The binder, an antibody Fv, covers a patch of strands and loops on a DUF1120 domain-containing protein from Pseudomonadota. One stretch of this surface mixes lysines with hydrophobic side chains. Nearby lie a glycine-rich loop bearing negative charge and strands that display a number of polar groups.

Target: MKKVLALTLLSCAALSAGTANAQSAEIRVTGKIVPDACQASFSNGGNVDYNVISSDKLKNDLVTKLEPRRLSLSVTCNAASKVSLKMTDNRSGTAAGGAGDGYDFGLGGKNTGSYTLELASATSDGDAATVLTDTSGDGTWTNDLTGFKADGSFRKSFATGAATTPGAYATVTSDIVVSPVINKLSELDIGQGIDLDGSATLELAYL

Starting design: VH: QVQLVQSGAEVKKPGASVKVSCKAFGYTFTDYGIHWVRQAPGQGLEWVGWIKTDDGETNYAQKFQGRVTMTRDTSISTAYMELSRLRSDDTAVYYCARYVEGVDIFDIWGQGTMVTVSS VL: DIQMTQSPSSVSASVGDRVTIACRASESIIIWLNWYQQRPGKAPQLLIYARALLMSGVPSRFSGSGSGTDFTLTINSLQPEDFATYYCQQILEGIATFGGGTKLEIK

In silico complex, binder last:
Amino acid sequence: MKKVLALTLLSCAALSAGTANAQSAEIRVTGKIVPDACQASFSNGGNVDYNVISSDKLKNDLVTKLEPRRLSLSVTCNAASKVSLKMTDNRSGTAAGGAGDGYDFGLGGKNTGSYTLELASATSDGDAATVLTDTSGDGTWTNDLTGFKADGSFRKSFATGAATTPGAYATVTSDIVVSPVINKLSELDIGQGIDLDGSATLELAYL
Amino acid sequence: QVQLVQSGAEVKKPGASVKVSCKAFGYTFTDYGIHWVRQAPGQGLEWVGWIKTDDGETNYAQKFQGRVTMTRDTSISTAYMELSRLRSDDTAVYYCARYVEGVDIFDIWGQGTMVTVSS
Amino acid sequence: DIQMTQSPSSVSASVGDRVTIACRASESIIIWLNWYQQRPGKAPQLLIYARALLMSGVPSRFSGSGSGTDFTLTINSLQPEDFATYYCQQILEGIATFGGGTKLEIK
């Protein structure tokens, strides 16, 4: 009789009725609690390339100024934070043709040249910002310096409005103006060519 | 020896014109621009304008637009500044200076030319 | 146009003194500030370019510093021959502007 087979199919139908219980939906509540954090990034991956420079554009008895270039700096925090920035020269000891006053970052090699780094056109949370500098690390801020020292001794921070001390911001932007000089041609050995090989690290710290 | 030598002192009446020369020695004249700077007696330095010695392009301070003309003669390595419609407050020493492009300095100055405007 | 403001307009000092002259630009000139010395009756002479680079033959008692808008010229151990007027200057896109000058009088 066909009823035994029908009971087997009904057992499969009972398993199908079990799939109605398997249509339950899950709600997940997930996330991660993290401490406050900021990240810094540069436009163009932080790269400034002068390509090929012909030696006939260099001065024999004076340094040669290259055209300044700009990078965009962005500091983005997950919550409004007071931050400080400093730059450290990764080519320490190679600066040449610069002022010798601590602003000169090295271009690598023996005595190729130097460059300076300066903040410009700063904003904080969309408002125009003043660049603040702590020259000694003691929390005393001045507003009349924009250049970084190559040894990292200057800390930079930002203020908006009439404030004279660092504010807390979620987003800070600034241009970084890169201003290279090439040493006097009379002091260079260009027979094999000379690479420009500057490198500096931006360090972000919390105030 | 690199130098700039200017023409001698001039005494002019109001309404006249003066043309000061600046001759270059010891370098390739067309490799550097020439700027003109004046100094009234007891006063500071005032920029008048520049000329590119290679093509003759000029740029004048707004104060002197319409009264100053700068020219050069590359065959004799000489720059000129002509100031017209002179008035008593144009009385000054006029300097030429060699401009070094790429470092933006005036590295060599002429000795100056005294222009006196008096009735 | 960039305006250059010098201070003080004059200073009296003794031989051996340290003298500091300030120059402020109306907008950033980065590092491209020059200092000229003008002795009485003479043409100006370039002392310092690019804020702090000494021209050949300039004594080491002269120094410059600064960046952005604020610059200084310092004379350490003032000598009688330093009696002169000092001018700061910048050039942007071929347009030169000078500070008003600082007359240094030695007593």

All structures and outcomes here come from a structure prediction model, not from measurement, and real binding may differ. Binder residues carry the prefix H: or L: for the heavy or light chain, and target residues have none. Numbering is sequential along each chain.

At the start, CDR-H3 lies along target Lys59, Leu62 and Lys65. CDR-L1 meets Lys65, Pro68 and the strand residues Thr116, Glu118 and Val181, while CDR-L2 spans Leu62, Val63 and the loop around Ala99 and Asp101. Each mutant is built on and compared with the baseline, the best design so far.

## Mutant 1: L:Y49F

The change L:Y49F ranks worse than the starting design, which remains the baseline. L:Tyr49, a framework residue beside CDR-L2, rests against Leu62 and Val63. With phenylalanine there, the model cannot place the binder reliably. The ring survives and only the hydroxyl is removed, which suggests that this polar group matters even beside hydrophobic side chains.

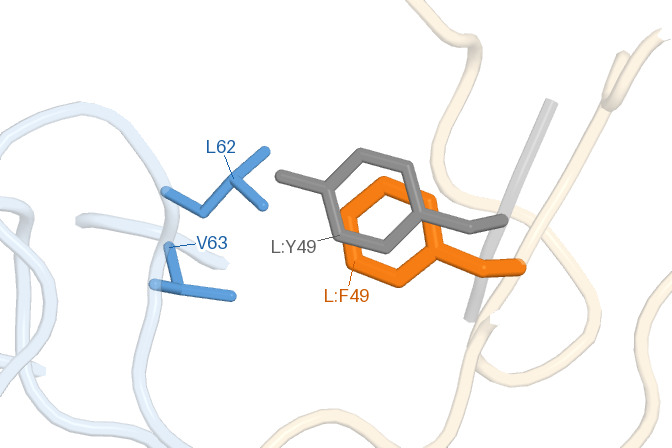
L:Y49F beside Leu62 and Val63, with the old side chain in gray, the new one in orange and target residues in blue. These views use one predicted model apiece and draw its polar contacts as dashes; the text goes by what most predictions agree on, which may be fewer bonds.

## Mutant 2: H:V100D, H:E101Y, L:W32Q

Together, H:V100D, H:E101Y and L:W32Q underperform in silico and are dropped. In the baseline, H:Val100 grazes Lys59 and Leu62, the backbone of H:Glu101 hydrogen-bonds to Lys59, and L:Trp32 lies against Lys65 and Val181. The mutant has no dependable docking arrangement. Losing the aromatic surface against Lys65 is a plausible cost, but it cannot be separated from the CDR-H3 changes.

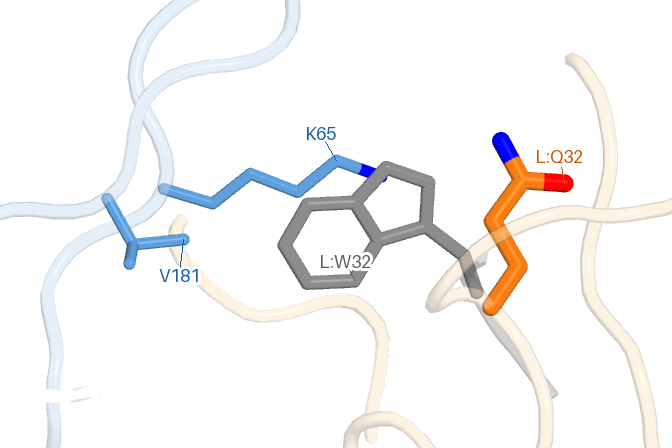
L:W32Q with target Lys65 and Val181.

## Mutant 3: H:Y99D, L:I31Q, L:W32Y

The combination of H:Y99D, L:I31Q and L:W32Y is computed to be favorable and becomes the baseline. In CDR-L1, L:Gln31 keeps the contact that isoleucine makes with Thr116 and adds a hydrogen bond, as suits an amide beside a threonine. L:Tyr32 stays against Lys65, though the smaller ring gives up Val181. Position H:99 in CDR-H3 has no consistent contact before or after.

Elsewhere, H:Val103 settles against Lys59 and Leu62, H:Asp104 adds packing against Lys65, and L:Arg51 leaves Tyr103. Better polar matching and a closer CDR-H3 fit may both contribute, but no single change can claim the gain.

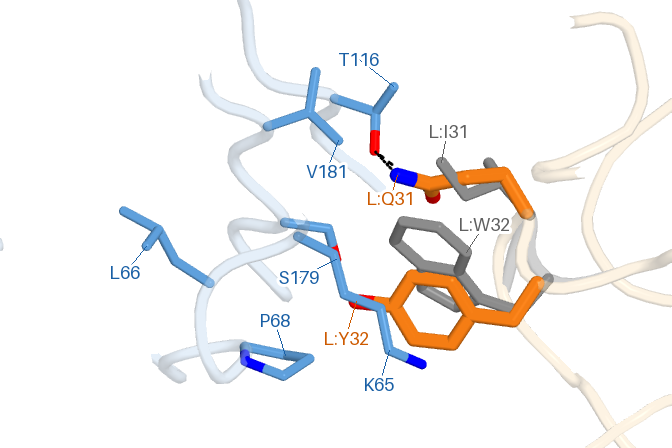
L:W32Y and L:I31Q among target Lys65, Leu66, Pro68, Thr116, Ser179 and Val181.

## Mutant 4: L:R51G

With L:R51G, the design ranks far worse, so the baseline stands. L:Arg51 in CDR-L2 lies against Ala99 and forms salt bridges with target Asp101 and Asp104. Glycine offers neither packing surface nor charge, and the predicted placement becomes uncertain. The likely lesson is that this acidic loop needs a positive partner long enough to reach it, although added backbone flexibility could also hurt.

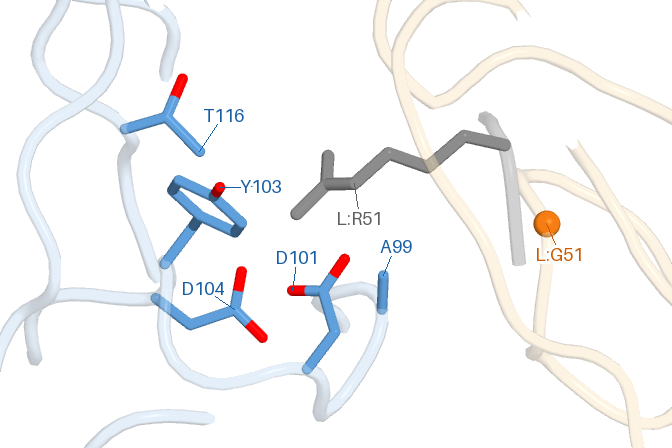
L:R51G with target Ala99, Asp101, Tyr103, Asp104 and Thr116.

## Mutant 5: L:I30G, L:R51K

Pairing L:I30G with L:R51K outperforms the baseline in silico by a wide margin, and both changes are carried forward. L:Lys51 retains the Ala99 contact and the salt bridge to Asp101, but not the one to target Asp104. In CDR-L1, L:Gly30 loses isoleucine's contact with Pro68 and only brushes Thr116, Glu118 and Ser179.

Meanwhile, L:Tyr32 gains a hydrogen bond to the Leu66 backbone, and framework L:Asp70 no longer sits near the like-charged Asp144. The backbone bond from H:Glu101 to Lys59 is lost. Removing bulk may let CDR-L1 seat better while lysine preserves the charge pairing, though the share of each change is unknown.

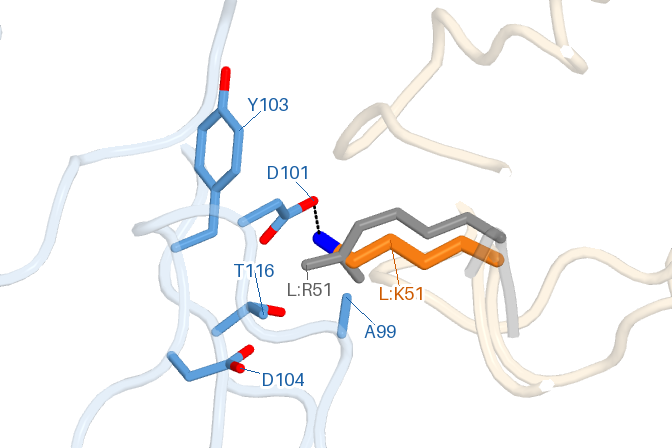
L:R51K with target Ala99, Asp101, Tyr103, Asp104 and Thr116.

## Mutant 6: L:A52L

L:A52L is computed to be strongly unfavorable and is not kept. The methyl group of L:Ala52 in CDR-L2 sits against Ala99, whereas the leucine mutant yields no trustworthy complex. The target loop probably approaches too closely to admit a large side chain. Extra hydrophobic surface helps only where there is room for it.

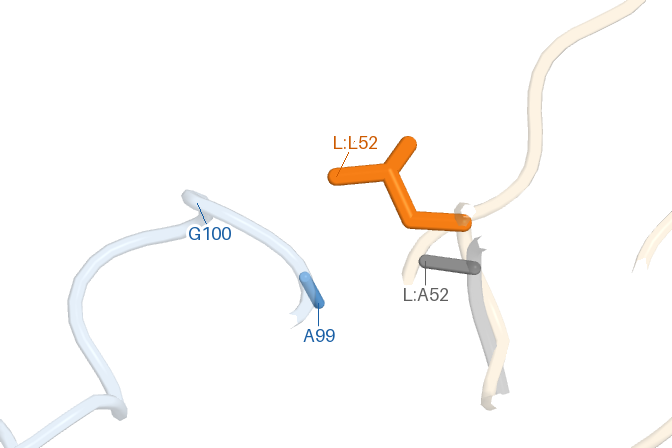
L:A52L beside target Ala99 and Gly100.

## Mutant 7: H:I105V, L:Y49L, L:A52K

A mutant carrying H:I105V, L:Y49L and L:A52K ranks far worse, leaving the baseline in place. Beforehand, H:Ile105 of CDR-H3 contacts Leu62, L:Ala52 contacts Ala99, and L:Tyr49 covers Leu62 and Val63 while hydrogen-bonding to the Val63 backbone. Afterward, the binder's position is unresolved. Valine shortens a hydrophobic contact, leucine lacks tyrosine's ring and hydroxyl, and lysine may crowd Ala99. Any of these could contribute.

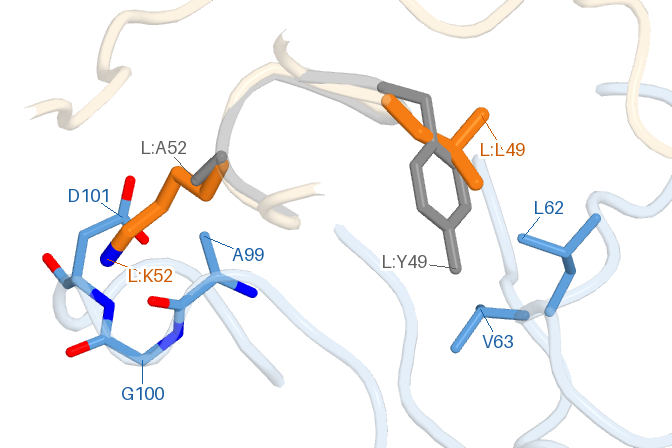
L:Y49L and L:A52K laid onto the baseline pose, near target Leu62, Val63, Ala99, Gly100 and Asp101.

## Mutant 8: L:S28W

The single change L:S28W underperforms heavily in silico and is discarded. L:Ser28 in CDR-L1 only skims Arg70, Glu118 and Val177. Tryptophan presses against Glu118 and Val177 and hydrogen-bonds to Glu118.

However, L:Gln31 loses its packing against Thr116, L:Tyr32 loses hydrogen bonds to the backbones of Leu66 and Pro180, and L:Asp70 again approaches Asp144. The bulky ring appears to shift the light chain, gaining local contacts at the expense of more useful ones.

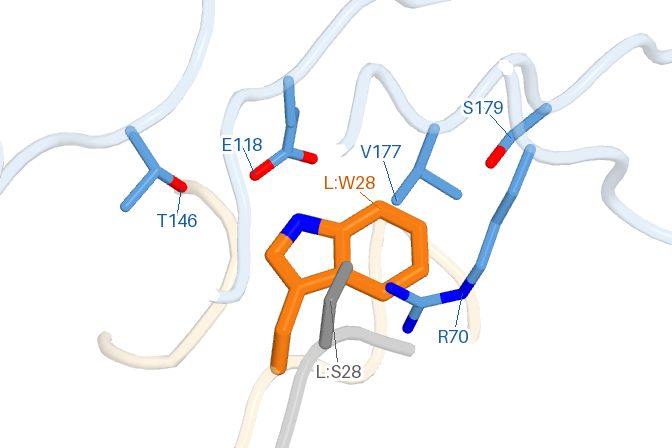
L:S28W with target Arg70, Glu118, Thr146, Val177 and Ser179.

## Mutant 9: H:G102T, L:Y49L

Combining H:G102T and L:Y49L is computed to be very unfavorable, and neither is retained. In the baseline, H:Gly102 in CDR-H3 makes a backbone-to-backbone hydrogen bond with Lys65, and L:Tyr49 engages Leu62 and Val63. No convincing pose emerges for the mutant. Since even phenylalanine is unfavorable at L:49, losing the tyrosine is a reasonable suspect. The branched threonine might also strain its loop, but its effect is not isolated.

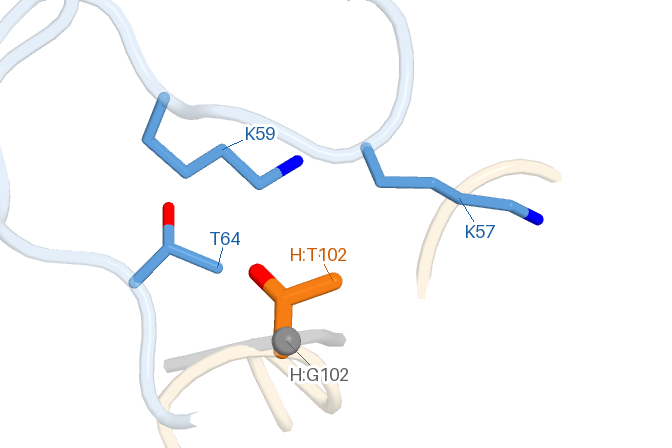
H:G102T near target Lys57, Lys59 and Thr64.

## Mutant 10: H:G102Y, H:D104Y, L:K51I

The set H:G102Y, H:D104Y and L:K51I ranks far worse, and the baseline is unchanged. These changes remove the charges behind the salt bridges from H:Asp104 to Lys65 and from L:Lys51 to Asp101. They also add a large ring where H:Gly102 meets the Lys65 backbone. The model finds no reliable fit, plausibly because charge complementarity is lost, although crowding is also possible.

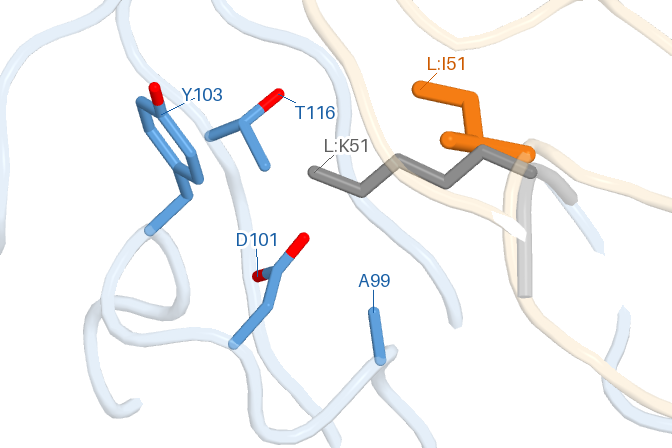
L:K51I laid onto the baseline pose, with target Ala99, Asp101, Tyr103 and Thr116.

## Mutant 11: H:E101W

H:E101W ranks about level with the baseline and is not adopted. Glutamate and tryptophan alike make only glancing contact with Lys59. Such indifference to size and charge suggests that this CDR-H3 side chain contributes little to the interface.

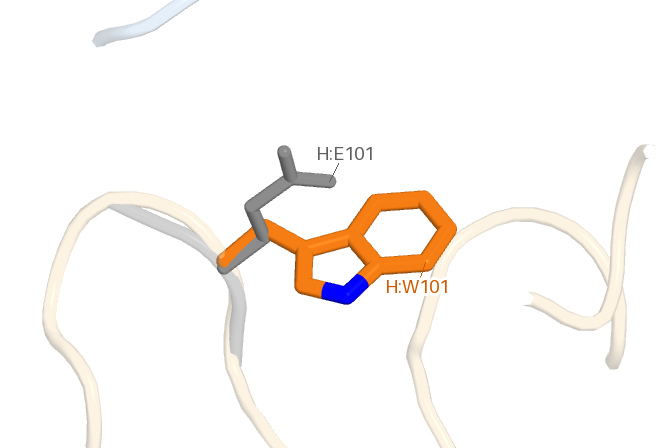
H:E101W, with no target residue close enough to be drawn.

## Mutant 12: L:Y49V, L:K51F

With L:Y49V and L:K51F, the binder greatly underperforms in silico, so both are set aside. Its placement is too uncertain to assign contacts. Valine cannot reproduce tyrosine's reach across Leu62 and Val63 or its bond to the Val63 backbone, and phenylalanine cannot form lysine's salt bridge with Asp101. Both losses probably matter, given the earlier single changes at these positions.

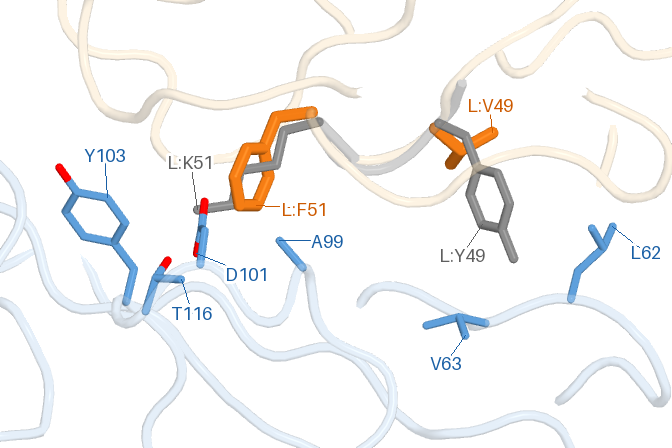
L:K51F and L:Y49V laid onto the baseline pose, near target Leu62, Val63, Ala99, Asp101, Tyr103 and Thr116.

## Mutant 13: H:G102N

The change H:G102N ranks better and joins the baseline. Asparagine keeps glycine's backbone hydrogen bond with Lys65 and adds a hydrogen bond to the backbone of Lys57, in a target helix. Neighboring H:Val103 also gains contact with Thr64. Glycine is therefore not required here, and the benefit seems to come from a short polar side chain reaching an available backbone group.

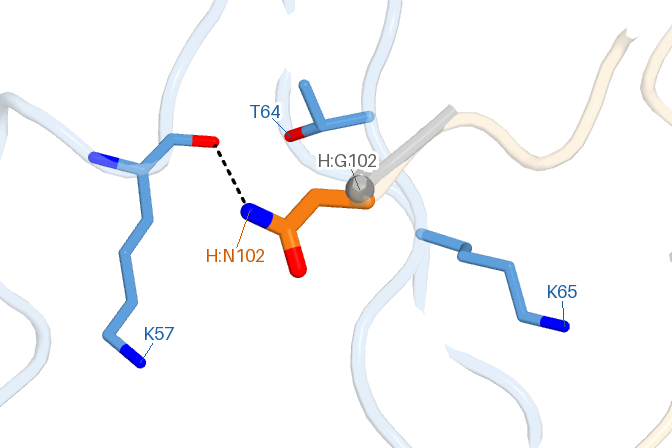
H:G102N with target Lys57, Thr64 and Lys65.

## Mutant 14: H:V100R, H:V103F

Introducing H:V100R and H:V103F is computed to be highly unfavorable, so the baseline keeps both CDR-H3 valines. H:Val100 rests against Lys59, and H:Val103 fits among Lys59, Leu62 and Thr64. The mutant cannot be positioned with confidence. Arginine may be repelled by Lys59, and phenylalanine may overfill its site, but neither is tested alone.

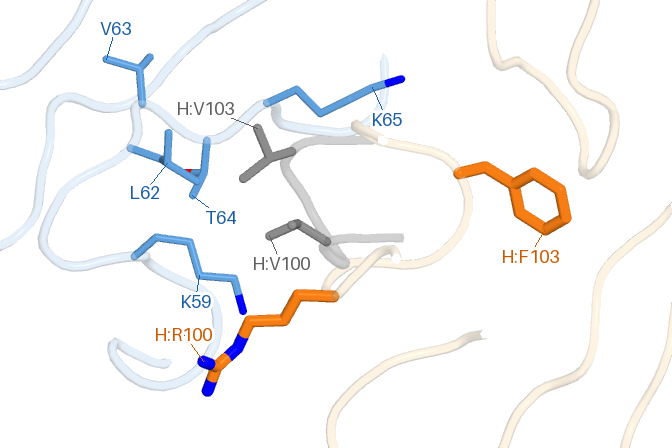
H:V103F and H:V100R laid onto the baseline pose, with target Lys59, Leu62, Val63, Thr64 and Lys65.

## The resulting design

The overall best is mutant 13, which carries H:Y99D, H:G102N, L:I30G, L:I31Q, L:W32Y and L:R51K. It ranks far better than the start, and its interface is predicted with confidence.

Final design: VH: QVQLVQSGAEVKKPGASVKVSCKAFGYTFTDYGIHWVRQAPGQGLEWVGWIKTDDGETNYAQKFQGRVTMTRDTSISTAYMELSRLRSDDTAVYYCARDVENVDIFDIWGQGTMVTVSS VL: DIQMTQSPSSVSASVGDRVTIACRASESIGQYLNWYQQRPGKAPQLLIYAKALLMSGVPSRFSGSGSGTDFTLTINSLQPEDFATYYCQQILEGIATFGGGTKLEIK

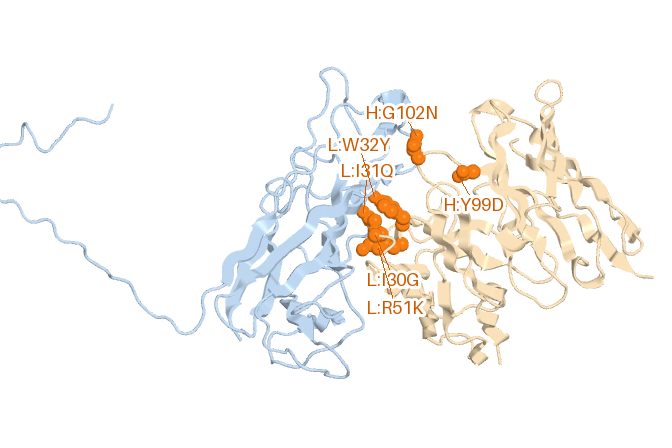
The whole final complex, with the target in pale blue, the binder in pale orange and side chains that differ from the start as orange spheres.

## What this target wants

The predictions favor hydrophobic cover for Leu62 and Val63, supplied by H:Val103, H:Ile105, L:Tyr49, L:Leu53 and L:Met55. They also favor complementary charges around that patch, with H:Asp104 facing Lys65 and a positive residue at L:51, here lysine, facing Asp101.

Side chains that hydrogen-bond to the target backbone recur in the best model. H:Asn102 reaches Lys57, L:Tyr49 reaches Val63, L:Tyr32 reaches Leu66 and Pro180, and L:Gln31 reaches Ser179 while resting against Thr116 and Val181. Single changes support the choices at H:102 and L:49, whereas those in CDR-L1, including glycine at L:30, are supported only in combination.

The predictions disfavor replacing L:Tyr49, removing the positive side chain at L:51, adding bulk at L:Ala52 or L:Ser28, and swapping both CDR-H3 valines for large residues. On this surface, they favor modest polar additions that leave the existing fit intact.